How can a binder grip a surface where acidic side chains, an arginine and exposed hydrocarbon lie close together? Burying a charged group costs it its water, so a binder has to offer polar partners in some places and nonpolar cover in others. That is the problem posed by this site, made of helix, strand and loop, on the iron donor protein CyaY from Candidatus Lambdaproteobacteria.

Target sequence, possibly one domain of the protein: MFAAGLIQDYFLRLDKRIYPASGLVAKAKIRGIPLEPADFVRLTKEVYDRIFDAFEDYDPDLVEAFESSDNVRITFSSGTVFVINRQRPLSQLWLATKKQGLHFNYDPDQDLWVADKTGEEFFKVLAREITQTLGQPFNF

Starting binder, a nanobody: QVQLVESGGGLVQAEGSLRLSCLVSGDTFATARLGWYRQAPGKQREFVARIIFGTLTFYADSVRGRFTISKDNSKKTLYLQMGSLQPEDTAVYYCRLRKGGDYWGQGTQVTVSS

Co-folded model of the target and the binder:
């Protein structure tokens, strides 16, 4: 079992790696802030509720969201499936689409969930991916 | 209509303390996401502290351990207790309320002299 102290030490070493990209200085990724399990569930429930609210007006034969356990699955008529998953030990939301897997941290400064590599906001990313998969505009 | 009014700012010596208050009008206070931000001259507005769900608190690294956010639902007042103040804490401090909408106060000046 990986000890919590070793996980913290791993993150500290990653935070020291600032890599320039094509002459630019890349800043360390957005840090994950540990959350108590109940707080993490409450914060992510708001995300899940917003997803389901957005699908209330959509034709379920075209696209449908379904919650099972800690997952939300978005199933498209094409057979494509997106999965949103609570990663409780990391206090993260994960998004798997056809093309990529993304990890989102809660950012207290913005009060938003943001991608740990890019800083892009969760619902902007998800709306873009759904739009591309449906072939028509989708907004939250 | 939601209105936010900050108070408690002023001039204080380094290592001193201040308590800021933000009085909120309207019925959204108890369930709102509440926070403090600050803007120093020539800088962008930055996050200071937030309280969510009445109990879950977050702090900017620069103030952690020195500042405490709290609220009193009966008085509809958000507080920021600021201790161990340094000249770098000099800024206009703004209170923010989010509940459906996004509301800001007009700010209160805090000046920390060395």
């Amino acid at each position: 079992m990986f000890a919590a102290g070793l996980i913290q030490d791993y993150f500290l070493r990653l935070d020291k790696r600032i890599y320039p990209a094509s002459g630019l200085v890349a800043k360390a990724k957005i840090r994950g802030i540990p959350l108590e399990p109940a707080d993490f569930v409450r914060l992510t429930k708001e995300v899940y509720d917003r997803i389901f609210d957005a699908f209330e007006d959509y034709d379920p034969d075209l696209v449908e969201a379904f919650e099972s356990s800690d997952n939300v699955r978005i199933t498209f008529s094409s057979g494509t499936v997106f999965v949103i998953n609570r990663q409780r030990p990391l206090s993260q939301l994960w998004l798997a689409t056809k093309k990529q897997g993304l990890h989102f941290n809660y950012d207290p400064d913005q009060d938003l969930w943001v991608a740990d590599k890019t800083g892009e906001e969760f619902f902007k990313v998800l709306a873009r991916e759904i739009t591309q998969t449906l072939g028509q505009p989708f907004n939250f | 209509q939601v209105q936010l009014v900050e108070s408690g700012g002023g001039l204080v010596q380094a290592e001193g303390s201040l308590r800021l208050s933000c009085l909120v009008s309207g019925d959204t206070f108890a369930t709102a996401r509440l926070g403090w931000y600050r803007q120093a001259p020539g800088k962008q507005r930055e996050f200071v502290a937030r309280i969510i769900f009445g109990t879950l608190t977050f702090y900017a690294d620069s103030v952690r351990g020195r500042f405490t956010i709290s609220k009193d639902n009966s008085k509809k007042t958000l507080y920021l207790q600021m201790g161990s103040l340094q000249p770098e804490d000099t800024a206009v401090y703004y209170c923010r309320l989010r509940k459906g909408g996004d509301y800001w106060g007009q700010g209160t000046q805090v000046t920390v002299s060395s």

Residues are numbered sequentially along each chain, not by an antibody scheme. All structures and binding effects here are computed rather than measured. Each trial makes one mutation in the template, the best design so far.

Trial 1. The binder's Arg50, in CDR2, hydrogen-bonds to the backbone of the target's Pro108 and Asp109 and lies against Asp111. What follows from mutating arginine 50 to aspartate?

Prediction: Computed binding goes down, and the variant cannot be placed reliably. Aspartate cannot donate those hydrogen bonds and is probably repelled by the acidic loop.

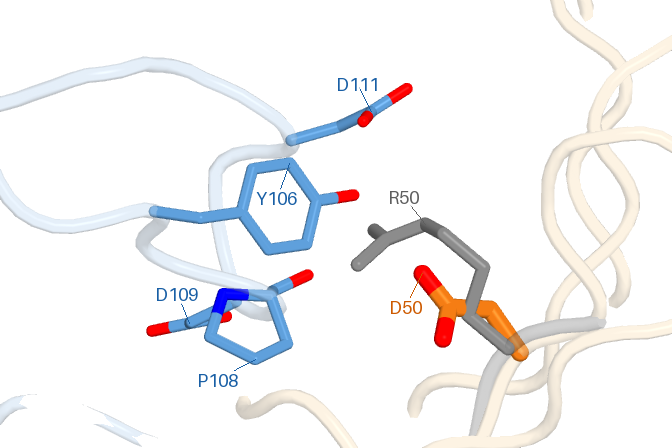
Arginine 50 to aspartate near the target's Pro108, Asp109 and Asp111, with the old side chain gray, the new one orange and target residues blue. In every panel, a dashed line is a polar contact in that particular model; the text counts only contacts that most of the models share.

Trial 2. Thr55, also in CDR2, has no lasting contact with the target. What does changing threonine 55 to aspartate do?

Prediction: The modelled interface improves greatly. Asp55 forms a salt bridge with the target's Arg42, apparently putting an idle position to work. This variant becomes the template.

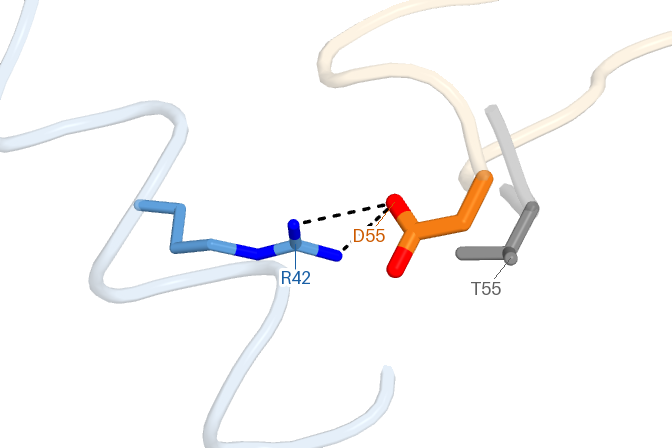
Threonine 55 to aspartate, with the target's Arg42.

Trial 3. Arg33, in CDR1, makes salt bridges with the target's Glu46 and Asp111. How does arginine 33 to tyrosine fare?

Prediction: The complex is strongly destabilized, and no dependable binding arrangement emerges. A bulky, neutral ring is probably a poor partner for these carboxylates, even with a hydroxyl at its tip.

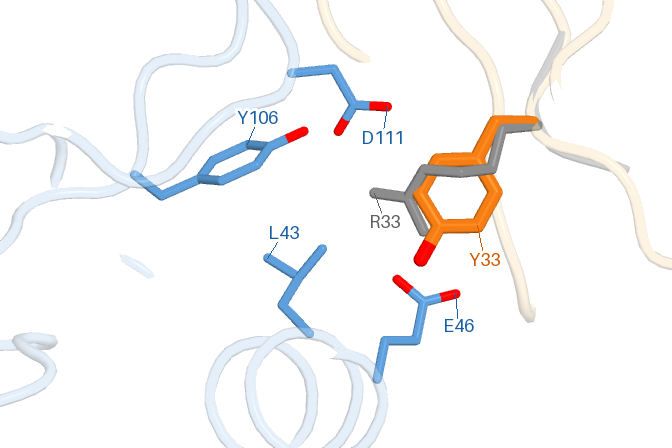
Arginine 33 to tyrosine, with the target's Leu43, Glu46, Tyr106 and Asp111.

Trial 4. The template still has Arg33 paired with Glu46 and Asp111. What about arginine 33 to histidine?

Prediction: Computed binding goes up sharply. His33 hydrogen-bonds to both acids and rests against them, while the binder's Ile52 gains contact with the target's Leu43. A compact polar ring may satisfy the acids while letting the neighboring surfaces fit more closely. His33 joins Asp55 in the template.

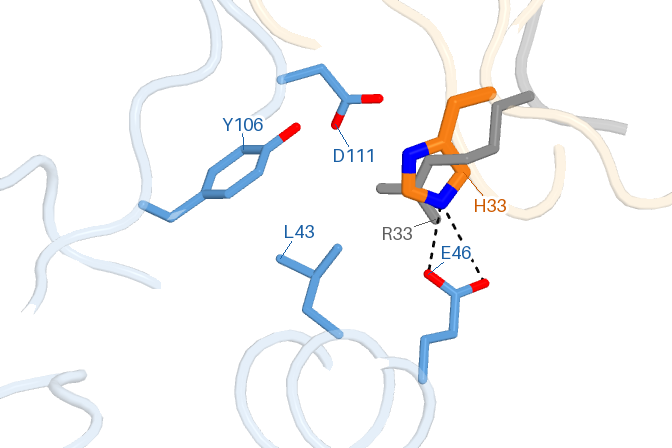
Arginine 33 to histidine, with the target's Leu43, Glu46, Tyr106 and Asp111.

Trial 5. Asp55 pairs with the target's Arg42. What is the effect of aspartate 55 to glutamate, which keeps the charge and adds a methylene?

Prediction: The modelled interface deteriorates. Glu55 holds no persistent target contact, which suggests that the salt bridge depends on side-chain length as well as charge.

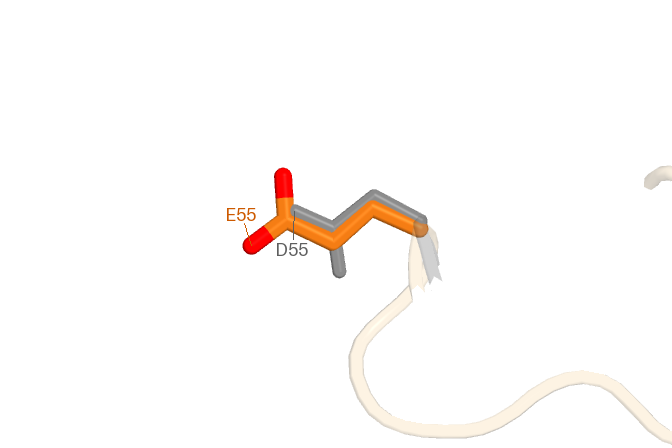
Aspartate 55 to glutamate in the binder's CDR2.

Trial 6. Phe58, in CDR2, sits against the target's Leu35, Tyr106 and Pro108. What comes of phenylalanine 58 to tyrosine?

Prediction: The mutation destabilizes the complex. Tyr58 touches the same residues, and the binder's Arg50 picks up a hydrogen bond to the Asp109 backbone, but its framework residue Phe47 loses contact with Pro108. The hydroxyl may suit this nonpolar patch poorly and disturb the fit nearby.

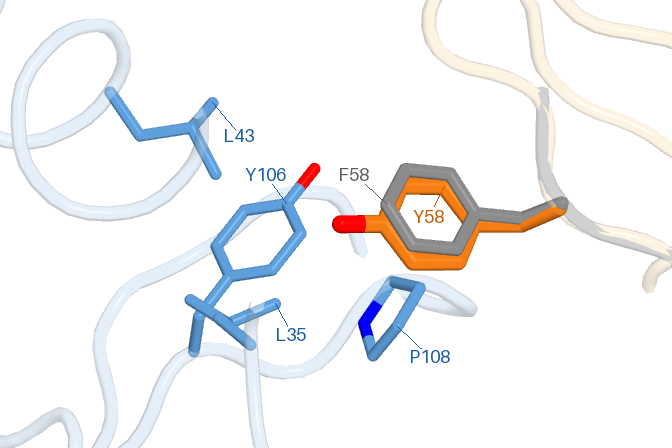
Phenylalanine 58 to tyrosine, with the target's Leu35, Leu43, Tyr106 and Pro108.

Trial 7. Arg98, in CDR3, lies along the target's Asp111, forming a salt bridge with it and a hydrogen bond to its backbone. How does the complex respond to arginine 98 to phenylalanine?

Prediction: Computed binding falls steeply. Phe98 finds no regular partner on the target, presumably because its ring has no polar group to offer Asp111.

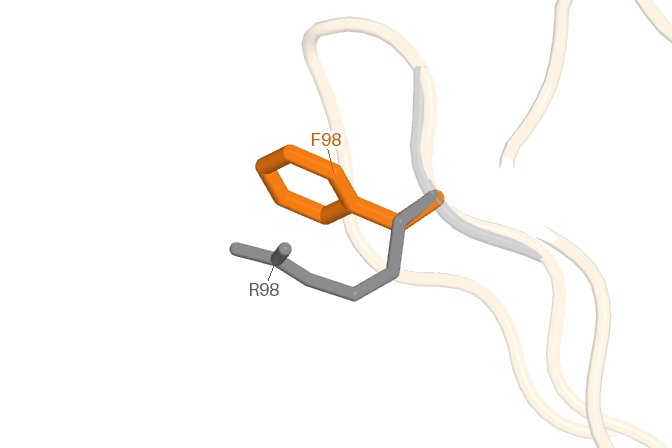
Arginine 98 to phenylalanine in the binder's CDR3.

Trial 8. Leu56, in CDR2, contacts Asp39 and Leu43 on the target's helix. What happens with leucine 56 to tryptophan?

Prediction: The modelled interface deteriorates badly. Trp56 keeps those contacts and also reaches Leu35, but elsewhere the binder's Phe47 parts from Pro108, Ile52 from Leu43, and Phe58 from Leu35. The large ring seems to gain its own contact at its neighbors' expense.

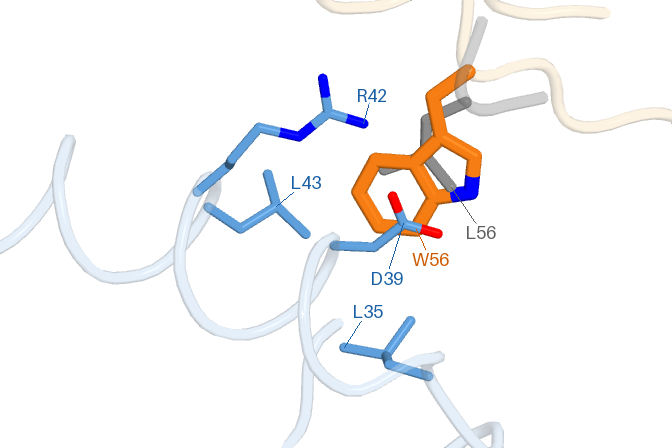
Leucine 56 to tryptophan, with the target's Leu35, Asp39, Arg42 and Leu43.

Trial 9. With Leu56 again lying against the target's Asp39 and Leu43, what does leucine 56 to lysine do?

Prediction: It greatly destabilizes the complex, leaving the binder's placement uncertain. Lysine might have paired with Asp39, but it probably covers Leu43 less well, and it brings a positive charge near the target's Arg42.

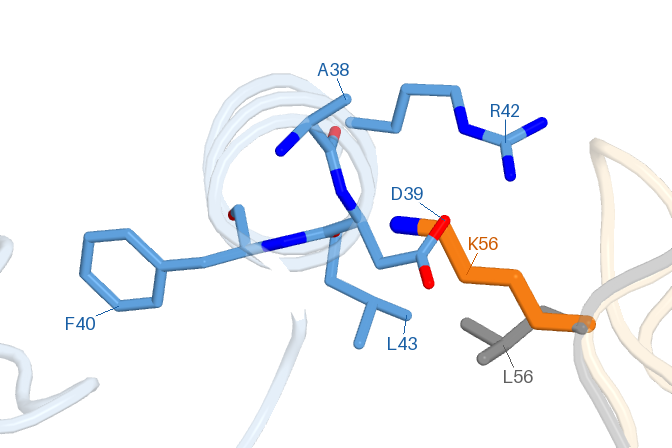
Leucine 56 to lysine, with the target's Asp39, Arg42 and Leu43.

Trial 10. Phe58 covers the target's Leu35, Tyr106 and Pro108. What is the result of phenylalanine 58 to glutamate?

Prediction: Computed binding drops a long way, with no trustworthy model of the complex. The likely cost is trading a ring for a carboxylate on a nonpolar patch. Together with the tyrosine result, this suggests that the position favors pure hydrocarbon.

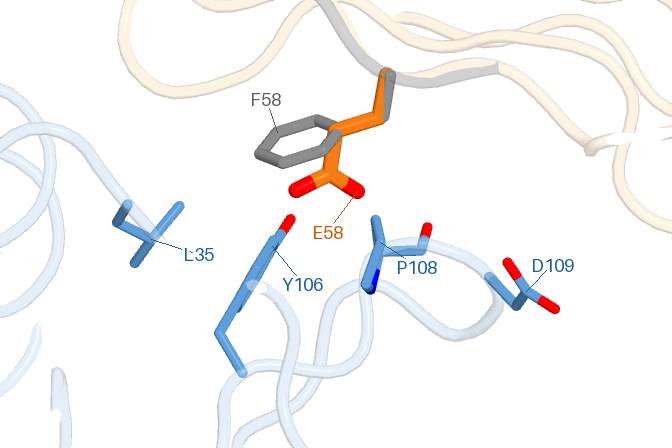
Phenylalanine 58 to glutamate, with the target's Leu35, Tyr106, Pro108 and Asp109.

Trial 11. Arg98 engages both the side chain and the backbone of the target's Asp111. Where does arginine 98 to asparagine lead?

Prediction: Computed binding is about unchanged, and the template keeps arginine. Asn98 hydrogen-bonds to Asp111, the binder shifts on the target, and its Phe58 gains contact with the target's Ile33. Since phenylalanine does so poorly here, hydrogen bonding may matter more than charge, though the shift complicates the comparison.

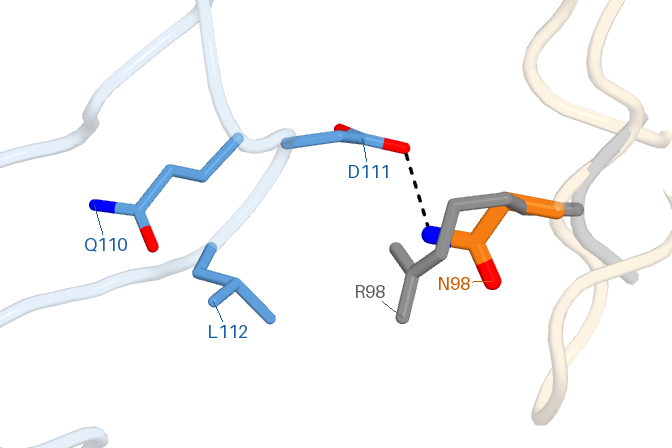
Arginine 98 to asparagine, with the target's Gln110, Asp111 and Leu112.

Trial 12. Asp55 supplies the salt bridge to the target's Arg42. How does aspartate 55 to serine compare?

Prediction: The complex is destabilized. Ser55 makes no sustained contact, although the binder's Phe58 again reaches the target's Ile33. Like the original threonine, serine is short but uncharged; aspartate appears to combine the charge and length that Arg42 needs.

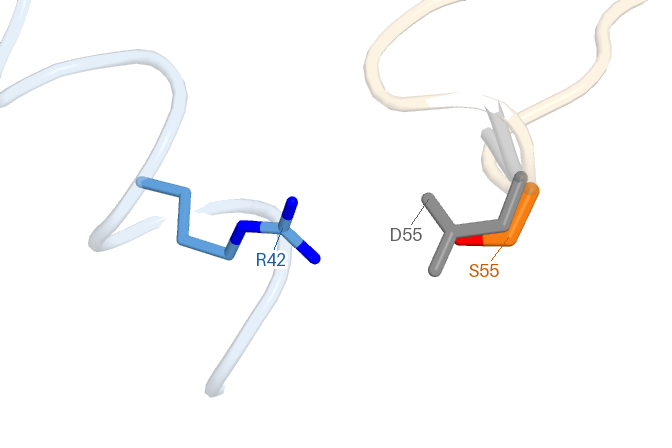
Aspartate 55 to serine, with the target's Arg42.

Trial 13. Phe53, in CDR2, lies across Arg42, Leu43 and Glu46 of the target's helix. What follows from phenylalanine 53 to alanine?

Prediction: A large deterioration of the modelled interface. Ala53 touches only Arg42. A methyl group is probably too small to cover this stretch of helix.

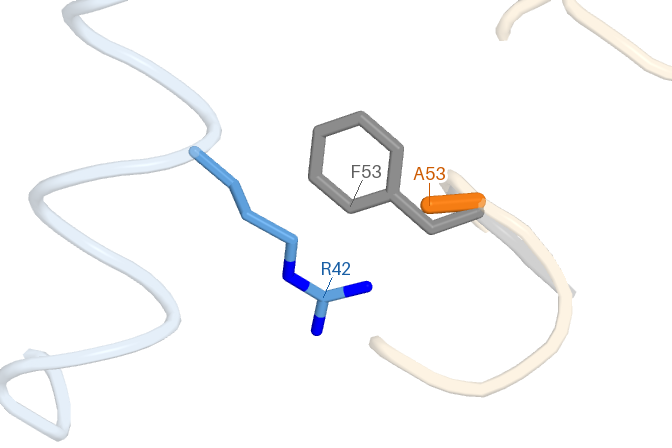
Phenylalanine 53 to alanine, with the target's Arg42.

Trial 14. Starting again from Phe53 against the target's Arg42, Leu43 and Glu46, how does phenylalanine 53 to leucine fare?

Prediction: Computed binding goes down, though less than with alanine. Leu53 contacts Arg42 and Leu43 and makes a backbone hydrogen bond with Arg42, but it misses Glu46, and the binder's Leu56 loses Leu43. The series suggests that broader nonpolar coverage is better here.

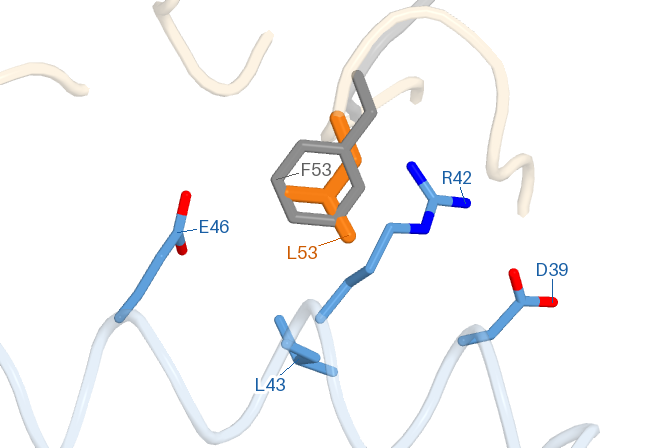
Phenylalanine 53 to leucine, with the target's Asp39, Arg42, Leu43 and Glu46.

Trial 15. His33 nestles against the target's Glu46 and Asp111 and hydrogen-bonds to both. What does histidine 33 to phenylalanine do?

Prediction: The mutation severely destabilizes the complex, and the binder has no well-defined placement. With tyrosine also faring badly, a ring alone seems insufficient. The nitrogen donors of histidine and arginine are probably what suit these acids.

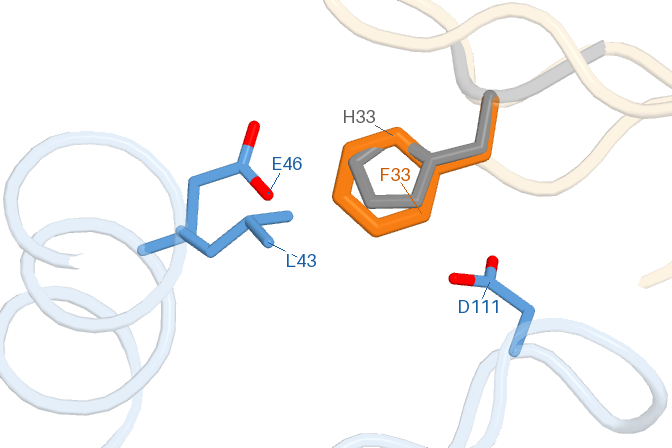
Histidine 33 to phenylalanine, with the target's Leu43, Glu46 and Asp111.

Trial 16. In the current template, Arg50 hydrogen-bonds to the backbone of the target's Pro108 and leans on Asp111. What is the effect of arginine 50 to tyrosine?

Prediction: The modelled interface deteriorates markedly. Tyr50 still touches Asp111, but the hydrogen bond is gone, the binder moves, and its Phe47 loses Pro108. Neither tyrosine nor aspartate appears able to replace a long, positive donor beside this acidic loop.

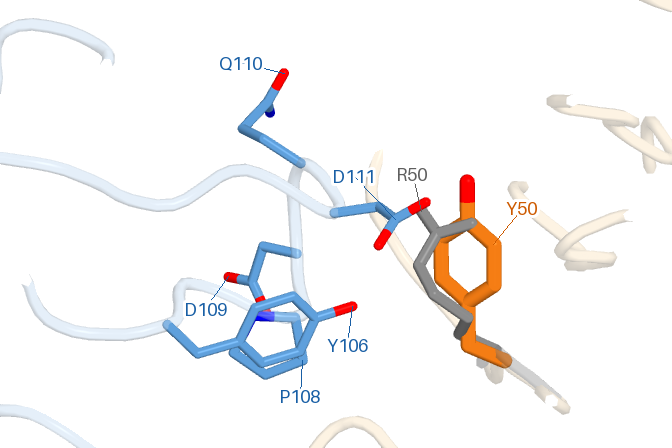
Arginine 50 to tyrosine, with the target's Pro108, Asp109, Gln110 and Asp111.

The best design overall comes from trial 4 and carries threonine 55 to aspartate and arginine 33 to histidine. Its predicted binding is far better than that of the starting nanobody, and its interface is modelled with confidence.

Final sequence: QVQLVESGGGLVQAEGSLRLSCLVSGDTFATAHLGWYRQAPGKQREFVARIIFGDLTFYADSVRGRFTISKDNSKKTLYLQMGSLQPEDTAVYYCRLRKGGDYWGQGTQVTVSS

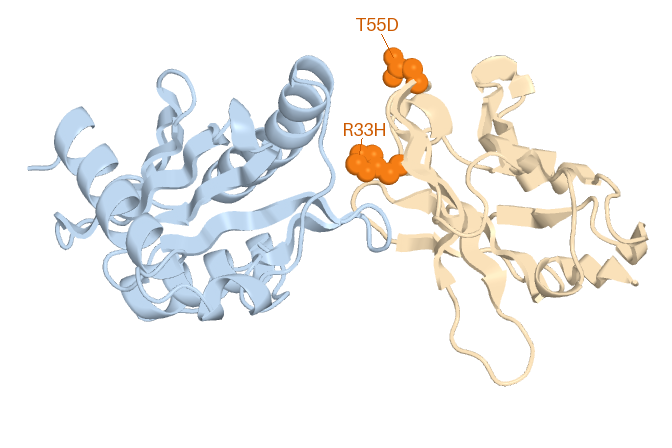
The whole final complex, with the target pale blue, the binder pale orange and the side chains of His33 and Asp55 as orange spheres.

For the target's acidic residues and nearby backbone, the predictions favor hydrogen-bond donors: histidine at binder position 33 for Glu46 and Asp111, arginine at 50 for the Pro108 backbone, and arginine or asparagine at 98 for Asp111. The target's Arg42 is best served by aspartate at 55.

For the nonpolar surface, they favor phenylalanine at 53 and leucine at 56 over the helix around Leu43, and phenylalanine at 58 over Leu35, Tyr106 and Pro108. The binder's Tyr37, Phe47, Ile52 and Arg96 also make contacts, but no mutation tests them.

The predictions argue against replacing the donors at 33, 50 or 98 with six-membered aromatic rings, putting an acid at 50, lengthening or neutralizing 55, shrinking 53, placing bulk or positive charge at 56, and adding polarity at 58.